# An antibody Fv modelled against a bacterial MoaD/ThiS family protein

Target, a bacterial MoaD/ThiS family protein: MKNQTEPSLSLSMAPDQVSVFFPFLQSGFMLKTRVGCSVKTLLCEHLGISPEYLEDRIQTIFVNGKPVDDMDSAIIREGTVLALSAAMPGLVGATLRRGVHLAAFRSTLTHQKEDGADAPDGEGIIVMKLFNLLIRELGPAFLETGVWIKKDDLKDFLSRQPDGFWAGCKAVGKDGKETGAGKPPDLDWSGESERILLKILP

Starting Fv: VH: QVQLQQSGAELVKPGASVKLSCKASGYTFLIKPVNWVRQRPEQGLEWIGWIFKRHDEEQYNEKFKGKATLTTDTSSSTAYMQLSRLTSEDSAVYFCARKSAFRLQLYWGQGTLVTVSA VL: DIVMTQSPATLSVTPGDRVSLSCRASQSVSSSLHWYQQKSHESPRLLIKYATQRDSGIPSRFSGSGSGSDFTLSINSVEPEDVGVYYCQNSFFGRWTFGAGTKLELK

The two are predicted to dock like this:
């Protein structure tokens, strides 16, 4: 029987309270996934985002802080920071959206095309960030599946939550052990890992 | 679309073990946990457990601990369930099931019939 | 352990009937309750997720209601193809618990 070796926290929350965790998705969260592939392959094949959703809803993509125009050419590696956004308002948004006429004017900011033949293939860890409408549309699914975040950030965040937050919490599980509804007793945050798997279950 | 293709029917003797497979196609195997469900003749659905290789996580229904063992082979996108020390009470159809990543759609395999007979 | 109790065990109907199937959990499961349809010799099919949300491609005659511990699946106008067994399922905290099912059959 396999025992869990990495720390985890699961919270069963009312659907309208899931959004309180969205700041973790915007600041960046870690995923264990395949690396050595294109951005398009990661999103559609390894994360399960439909091609239609990718074309219609994901308008701006950054890899390591640089916008991407060609998702087939940008390669995901260990430690890649992948940021996803829907359309950004105004002229700045227009110049950052992939595939628009204004994209050509940002050549110094554009992620350079890469030859994927030399990229390492295998399992790795990436950082993902979600912005604006994508947080609302994808965020709940990422949180339900589980995201890796800094343990101290989660501990600090939970320590600041009011009683009303905990009234909406229907169950808590720490490291696979349930502690019941509402504000849990003192959780055991000990251990060597700086990361924790966070799940928000509706 | 995700399709889950399960292995063929098994006819086994009491006391034996059997290993059932559930192969994913379409999207990659790493997307969501693979759940297993039993349905004995003329009876309802019983959840056995799930395995999620991406997070090195698994969960079992207490009733099936020691009976079922869930594993995966990532290179072939296949989940496995081994059933041990089979008795006639283990004769059933066994399903695998998995949610899609973001649409909350649920996909079921076609089921594998296991018959335990002397 | 959560126990899911479905009633009635069998429901005999005529096409066009409006029917309601009941599911009760032994403790609150919030909205972590799902409804499945299983036709003879087929895999189960998800109808309603999170108590009230129809799954993609499910006809509008199916609807779900309830929260906490009491849930209802409604079929506004039964069609002959709706014959089968209907299960409620709790997915609370990742664990799946099924009710015993309600068999829907034609008179």
């Amino acid at each position: 029987m396999k025992n869990q070796t990495e720390p985890s926290l699961s919270l069963s929350m009312a659907p309208d309270q899931v959004s309180v965790f969205f700041p973790f998705l915007q600041s960046g969260f870690m995923l264990k996934t395949r690396v050595g592939c294109s951005v398009k392959t990661l999103l559609c094949e390894h994360l399960g985002i439909s091609p239609e959703y990718l074309e219609d809803r994901i308008q701006t993509i950054f890899v390591n802080g640089k916008p991407v125009d060609d998702m087939d050419s940008a390669i995901i590696r260990e430690g890649t920071v992948l940021a996803l956004s829907a359309a950004m308002p105004g002229l700045v948004g227009a110049t950052l959206r992939r595939g628009v006429h204004l994209a050509a004017f940002r050549s110094t900011l554009t992620h350079q095309k890469e030859d994927g033949a030399d990229a390492p293939d295998g399992e790795g860890i990436i950082v993902m960030k979600l912005f604006n409408l994508l947080i609302r549309e994808l965020g709940p699914a990422f949180l339900e599946t589980g995201v890796w975040i800094k343990k101290d950030d989660l501990k600090d965040f939970l320590s600041r939550q009011p009683d009303g937050f905990w009234a909406g919490c229907k169950a808590v599980g720490k490291d696979g052990k349930e502690t019941g509804a509402g504000k849990p007793p003192d959780l055991d945050w000990s251990g060597e890992s700086e990361r924790i798997l966070l799940k928000i279950l509706p | 679309q995700v399709q889950l293709q399960q292995s063929g029917a098994e006819l086994v003797k009491p006391g034996a073990s059997v290993k059932l497979s559930c192969k994913a196609s379409g999207y990659t195997f790493l997307i969501k946990p693979v759940n297993w469900v039993r349905q004995r003749p003329e009876q309802g659905l019983e959840w056995i457990g799930w395995i999620f290789k991406r997070h090195d996580e698994e969960q079992y229904n207490e009733k099936f601990k020691g009976k079922a063992t869930l594993t995966t082979d990532t290179s072939s996108s296949t989940a496995y369930m081994q059933l041990s020390r089979l008795t006639s009470e283990d004769s059933a159809v066994y399903f695998c099931a998995r949610k899609s990543a973001f649409r909350l759609q649920l996909y079921w395999g076609q089921g594998t019939l296991v018959t335990v007979s002397a | 352990d959560i126990v899911m109790t479905q009633s009635p065990a069998t429901l005999s109907v005529t096409p066009g009937d409006r029917v309601s199937l009941s599911c009760r959990a032994s403790q609150s499961v919030s909205s972590s309750l799902h409804w499945y349809q299983q036709k003879s010799h087929e895999s189960p099919r998800l109808l309603i997720k999170y108590a009230t949300q129809r799954d993609s491609g499910i006809p509008s005659r199916f609807s779900g209601s309830g929260s906490g511990s009491d849930f209802t699946l409604s079929i506004n106008s039964v069609e002959p193809e709706d014959v089968g067994v209907y299960y409620c399922q709790n997915s609370f905290f990742g664990r799946w618990t099924f009710g015993a099912g309600t068999k829907l059959e034609l008179k």

The site centred on two helical stretches of the target, around Leu47 and Phe142, with neighbouring strands and loops. The starting VH lay over these helices and reached Lys32, Arg34 and Lys199, while VL met the strands around Ser10 and Ala171. Binder residues are prefixed VH or VL and numbered sequentially along each chain; unprefixed residues are the target's.

Every structure and binding outcome described here was computed rather than measured. Each candidate was made from, and compared with, the best design so far, called the template.

1. With aspartate in place of VH Glu57 and leucine in place of VL Phe92, the complex was predicted to be much less stable. VH Glu57 had formed a salt bridge with Lys199, and VL Phe92 had rested against Ala171. Both replacements were smaller and might have fallen short of these partners, but no reliable binding geometry emerged to show it. The starting Fv remained the template.

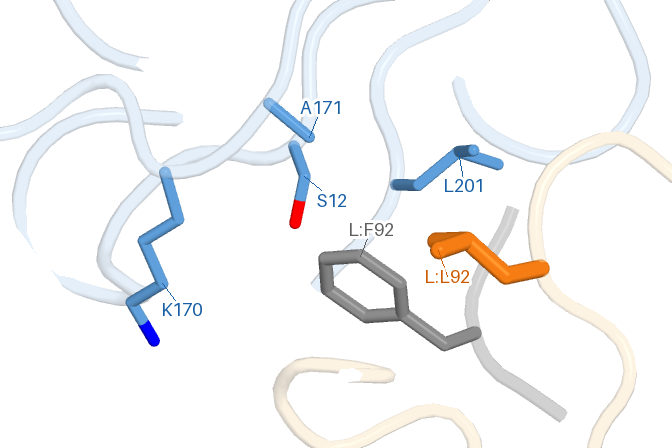
Leucine in place of VL Phe92 beside Ser12, Lys170, Ala171 and Leu201, with the old side chain gray, the new one orange and target residues blue. Dashes in these pictures mark polar contacts in a single prediction; the text follows the consensus of the predictions, so the two can differ.

2. With tyrosine in place of VH Leu30 and glycine in place of VH Arg54, the modelled association improved greatly. Leucine had touched Arg34; tyrosine lay along Lys32, Thr33, Arg34 and Glu123, hydrogen bonding to the last. Glycine gave up the arginine's bond to the His46 backbone but removed a positive charge beside Lys32. VH Lys53 gained a salt bridge with Glu123, though it also neared Lys32. Broader packing and charge relief could both have helped, and this candidate became the template.

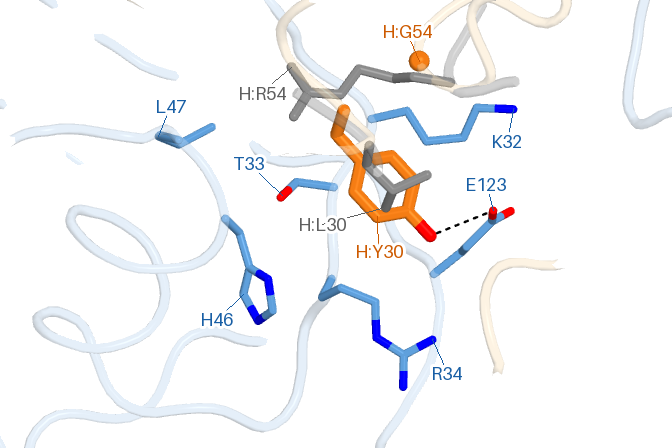
Tyrosine in place of VH Leu30 and glycine in place of VH Arg54, with Lys32, Thr33, Arg34, His46 and Glu123.

3. Phenylalanine in place of VH Asp56, together with leucine in place of VH Phe102, fell far below the template in predicted binding. The aspartate had paired with Lys32, and the original phenylalanine had covered a nonpolar patch formed by Gly48, Ile49, Leu138, Ala141 and Phe142. Losing either the charge or the ring could have mattered, but the candidate could not be placed on the target with confidence.

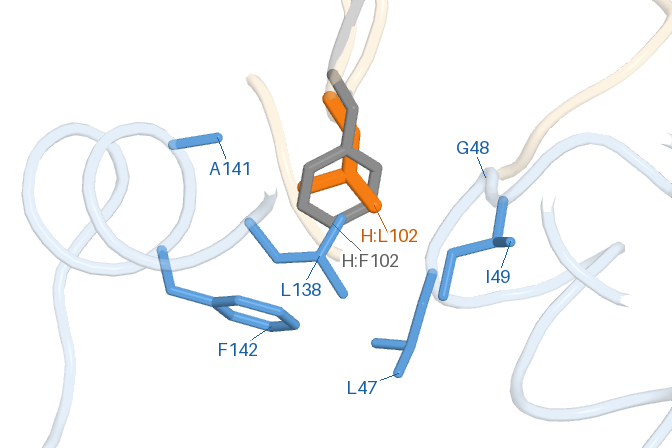
Leucine in place of VH Phe102, with Gly48, Ile49, Leu138, Ala141 and Phe142.

4. Given tyrosine in place of VH Phe52 and proline in place of VL Phe93, the Fv was expected to form a far less stable complex. The tyrosine preserved the contact with Thr145. Proline, however, touched only Gly176, where phenylalanine had spread over Ser10, Ser12, Ala171, Val172, Gly173, Glu178 and Leu201. Uncovering this strand surface seemed the likelier cause, and proline may also have distorted the loop.

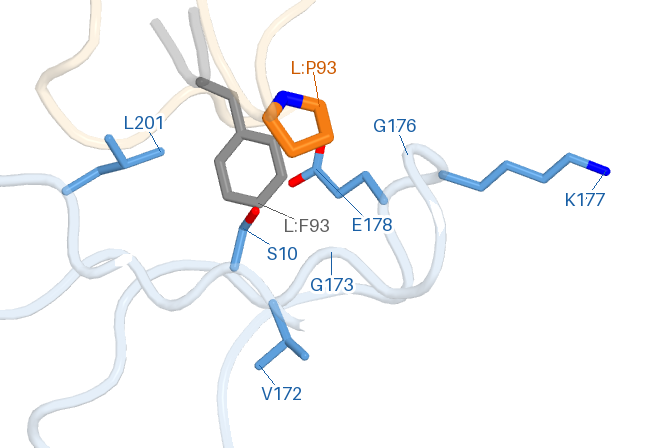
Proline in place of VL Phe93, with Ser10, Val172, Gly173, Gly176, Glu178 and Leu201.

5. With arginine in place of VH Lys32 and leucine in place of VH Asp56, the predicted association deteriorated sharply. Arginine kept the lysine's salt bridge with Glu144 but not its hydrogen bond to Thr145. Leucine only grazed the target's Lys32, which lost both its acidic partner and its packing against VH Tyr30. New hydrogen bonds from VL to Glu144 and Pro202 apparently did not compensate.

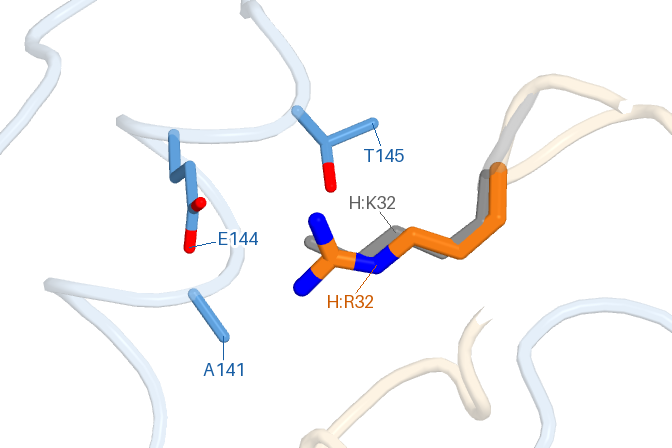
Arginine in place of VH Lys32, with Ala141, Glu144 and Thr145.

6. The pairing of asparagine in place of VH Asp56 with glycine in place of VH Lys99 underperformed the template in the prediction. Asparagine, similar in shape but neutral, scarcely met Lys32, and glycine abandoned the lysine's salt bridge with Glu144. Every replacement of VH Asp56 had accompanied a decline, suggesting that its charge mattered, although a second mutation was always present. The template was retained.

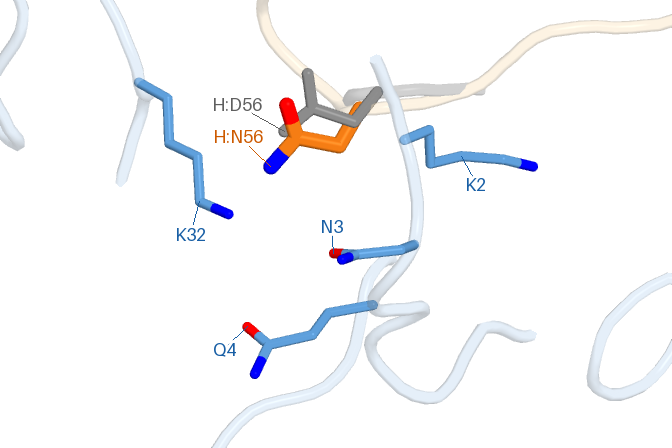
Asparagine in place of VH Asp56, with Lys2, Asn3, Gln4 and Lys32.

7. Once the Fv acquired phenylalanine in place of VH Ile31 and leucine in place of VH Ala101, the complex was computed to be more stable. Isoleucine had touched Leu47 and Phe142; the ring reached Leu31, Thr33, Leu42, His46 and Leu47. Alanine had met only Gly48, whereas leucine covered Ala141, Phe142 and Thr145. Nearby, VH Phe102 and VH Arg103 gained hydrogen bonds to the backbone of Leu47 and Cys44, respectively. The larger side chains probably buried more nonpolar surface, and both were carried forward in a new template.

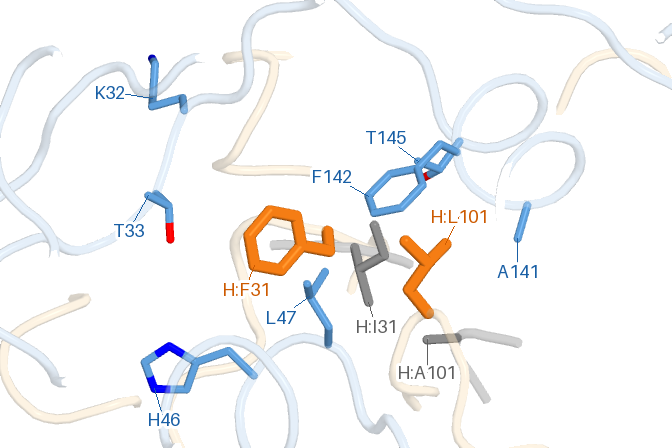
Phenylalanine in place of VH Ile31 and leucine in place of VH Ala101, with Thr33, His46, Leu47, Ala141, Phe142 and Thr145.

8. With serine in place of VH Thr28 and leucine in place of VH His55, the modelled association worsened greatly. Serine hydrogen bonded to His46, which threonine had only brushed. Histidine had lain against Gly146 and Leu197; leucine kept Leu197 but exchanged Gly146 for Trp148. Bonds involving the backbone at Thr145, Leu47 and Cys44 also disappeared, hinting that the Fv sat differently.

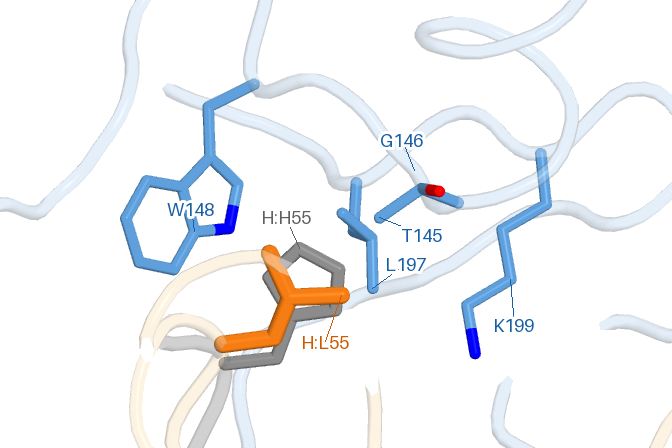
Leucine in place of VH His55, with Thr145, Gly146, Trp148, Leu197 and Lys199.

9. Leucine in place of VH His55, combined with isoleucine in place of VH Glu58, stood far below the template in predicted binding. Neither residue at VH position 58 made a lasting contact. The leucine again left Gly146 for Trp148, and the same backbone bonds were lost. The repetition suggested that a flat, polar ring suited the surface at Gly146 better than a branched hydrocarbon.

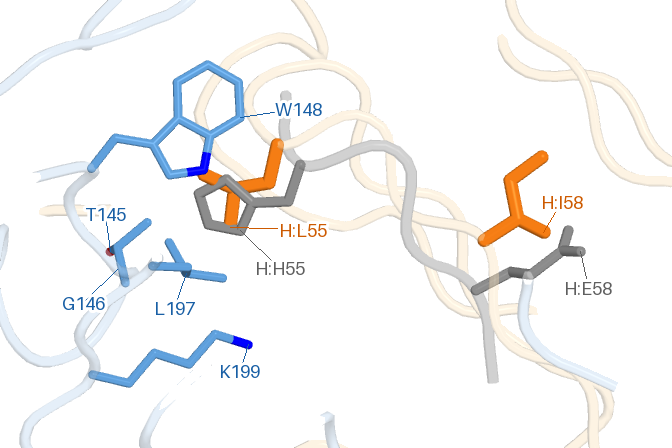
Leucine in place of VH His55 and isoleucine in place of VH Glu58, with Gly146, Trp148, Leu197 and Lys199.

10. With serine in place of VH Thr28 and arginine in place of VL Ser32, the complex was expected to be about as stable as before. The new serine settled closer against His46, and arginine traded a glancing contact with Pro202 for a hydrogen bond to Ser12. The backbone bonds to Leu47 and Cys44 vanished without evident net cost. The template was kept, but tolerance of the serine pointed to the histidine mutation as the liability in candidate 8.

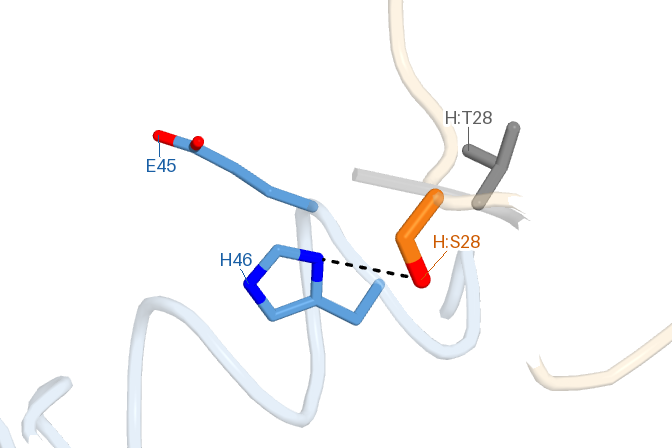
Serine in place of VH Thr28, with Glu45 and His46.

11. With leucine in place of VH His55 and arginine in place of VL Ser32, the computed association declined steeply. The model offered no dependable arrangement, so the fate of the former contacts with Gly146, Leu197 and Pro202 was unknown. Since the arginine had been tolerated in candidate 10, loss of the histidine was again the probable cause.

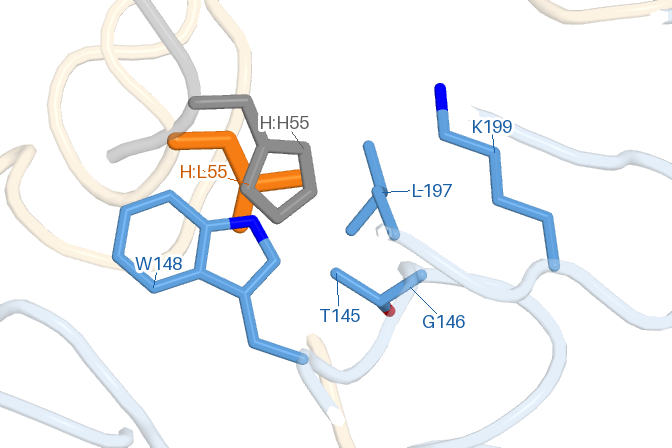
Leucine in place of VH His55, with Thr145, Gly146, Trp148, Leu197 and Lys199.

12. Leucine in place of both VH His55 and VH Phe102 was predicted to underperform the template by a wide margin. VH Leu55 once more shifted to Trp148. VH Leu102 kept Ile49 and Leu138 and reached Tyr53, but relinquished the ring's packing against Leu47, Gly48, Ala141 and Phe142. VH Tyr30 also lost its bond to Glu123. The histidine mutation alone might have sufficed, leaving the cost of the reduced packing uncertain.

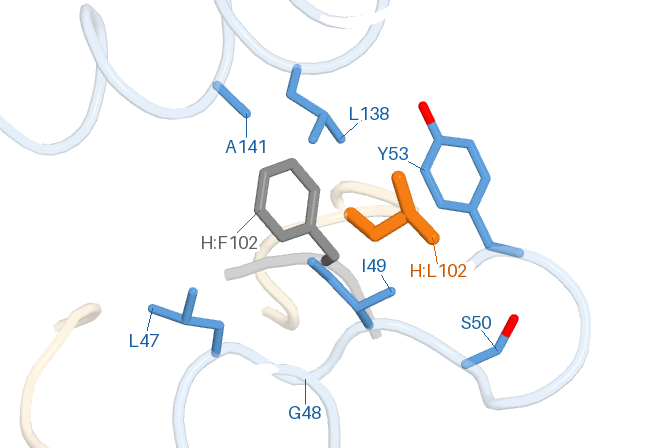
Leucine in place of VH Phe102, with Leu47, Gly48, Ile49, Tyr53, Leu138 and Ala141.

13. Given threonine in place of VH Ser100 and tyrosine in place of VH Phe102, the complex kept roughly its predicted stability. Threonine, like serine, only skimmed Leu47. Tyrosine retained Gly48, Ile49, Leu138 and the backbone bond to Leu47, while moving from Ala141 and Phe142 toward Ser50 and Tyr53. The patch apparently accepted either ring, and the template was unchanged.

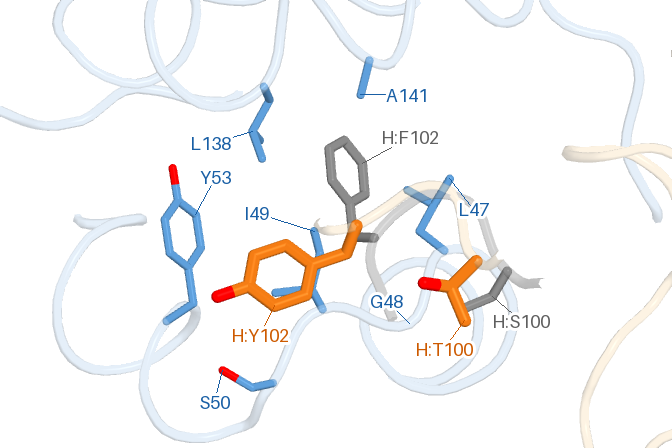
Tyrosine in place of VH Phe102 and threonine in place of VH Ser100, with Leu47, Gly48, Ile49, Ser50, Tyr53 and Leu138.

14. With phenylalanine in place of VH Tyr30 and tryptophan in place of VH Glu57, the modelled association deteriorated. Phenylalanine preserved the tyrosine's packing but, lacking a hydroxyl, lost the hydrogen bond to Glu123. Tryptophan exchanged the Lys199 salt bridge for packing on Gln4 and Leu197 and a hydrogen bond to Gln4. Either lost polar interaction could have accounted for the decline.

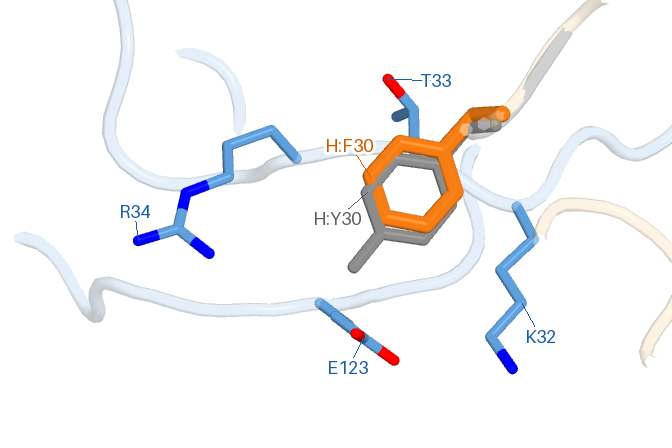
Phenylalanine in place of VH Tyr30, with Lys32, Thr33, Arg34 and Glu123.

15. Proline in place of VH Lys53, together with tyrosine in place of VL Trp96, fell well short of the template in predicted binding, a large loss. Proline broke the salt bridge with Glu123 and may have reshaped the loop, since VH His55 also left Gly146 and Leu197. Neither residue at VL position 96 steadily touched the target, although an indirect effect could not be excluded.

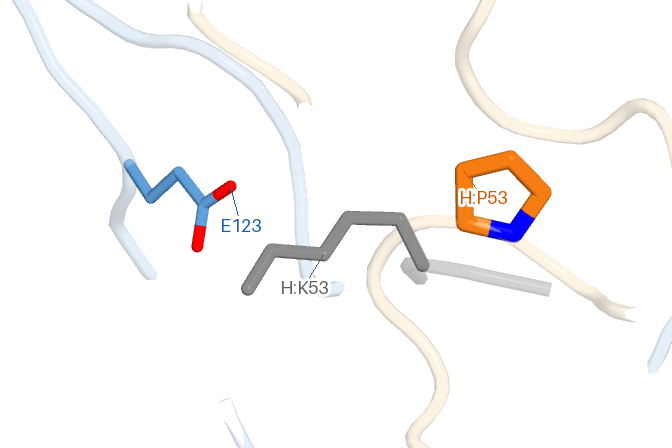
Proline in place of VH Lys53, with Glu123.

16. With valine in place of VH Leu101 and tryptophan in place of VL Phe93, the complex was computed to be about as stable as before. Tryptophan covered the same surface as phenylalanine, at Ser10, Ala171, Val172, Gly173 and Leu201. Valine lost Phe142 and made only faint contact with Leu47, Ala141 and Thr145. The contacts did not explain why this thinner packing carried no apparent penalty. Neither mutation was adopted.

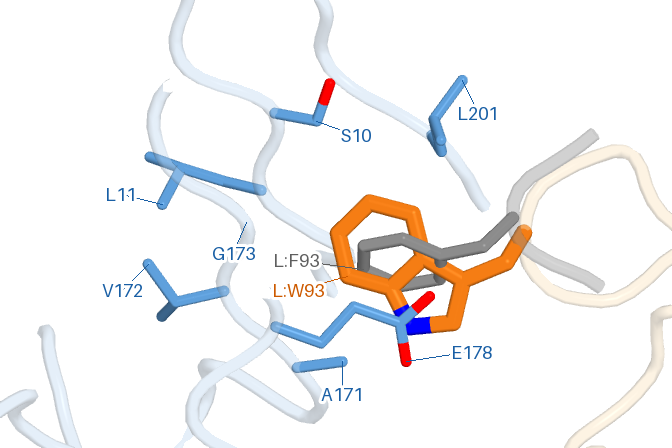
Tryptophan in place of VL Phe93, with Ser10, Ala171, Val172, Gly173 and Leu201.

17. With tyrosine in place of VH Phe102 and threonine in place of VL Ser31, the predicted association held. Tyrosine again leaned toward Ser50 and Tyr53, this time hydrogen bonding to Ser50, which perhaps offset its withdrawal from Leu138, Ala141 and Phe142. Threonine stayed at the fringe of Pro202, as serine had. The template stood.

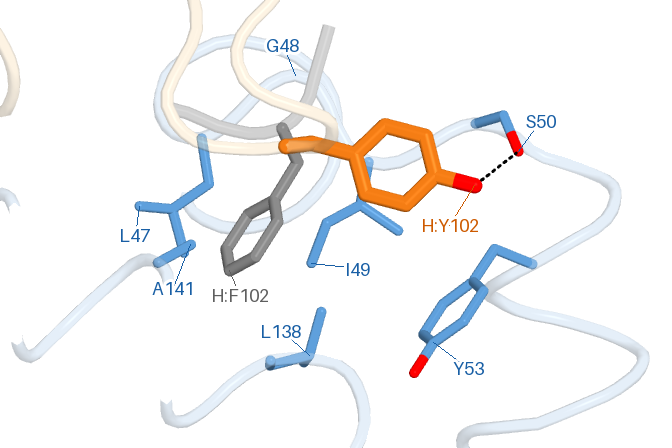
Tyrosine in place of VH Phe102, with Gly48, Ile49, Ser50, Tyr53, Leu138 and Ala141.

The best design overall was candidate 7, which carried tyrosine, phenylalanine, glycine and leucine at VH positions 30, 31, 54 and 101. Its interface was modelled with confidence, and it was predicted to bind far better than the starting Fv.

Final Fv: VH: QVQLQQSGAELVKPGASVKLSCKASGYTFYFKPVNWVRQRPEQGLEWIGWIFKGHDEEQYNEKFKGKATLTTDTSSSTAYMQLSRLTSEDSAVYFCARKSLFRLQLYWGQGTLVTVSA VL: DIVMTQSPATLSVTPGDRVSLSCRASQSVSSSLHWYQQKSHESPRLLIKYATQRDSGIPSRFSGSGSGSDFTLSINSVEPEDVGVYYCQNSFFGRWTFGAGTKLELK

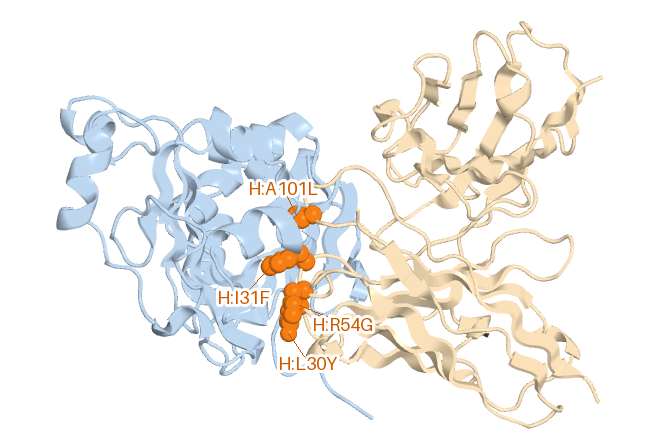
The whole final complex, with the target pale blue, the binder pale orange and side chains that differ from the start as orange spheres.

For this target, the predictions favored aromatic packing bordered by complementary charges. The preferred arrangement had tyrosine at VH 30 along the Lys32 strand and bonded to Glu123, phenylalanine at VH 31 against Leu42 and Leu47, and histidine at VH 55 beside Gly146. Phenylalanine or tyrosine served at VH 102 over Gly48 and Ile49, phenylalanine or tryptophan at VL 93 over Ala171 and Leu201, and leucine or valine at VH 101. Around these, the models favored keeping VH Lys53 opposite Glu123, VH Asp56 opposite Lys32 and VH Glu57 opposite Lys199, with glycine rather than arginine at VH 54.

Because mutations came in pairs, these individual preferences remained inferences. The predictions argued most consistently against leucine at VH 55 and against neutralizing VH Asp56, and more tentatively against leucine at VH 102, shortening or neutralizing VH Glu57, and proline at VH 53 or VL 93.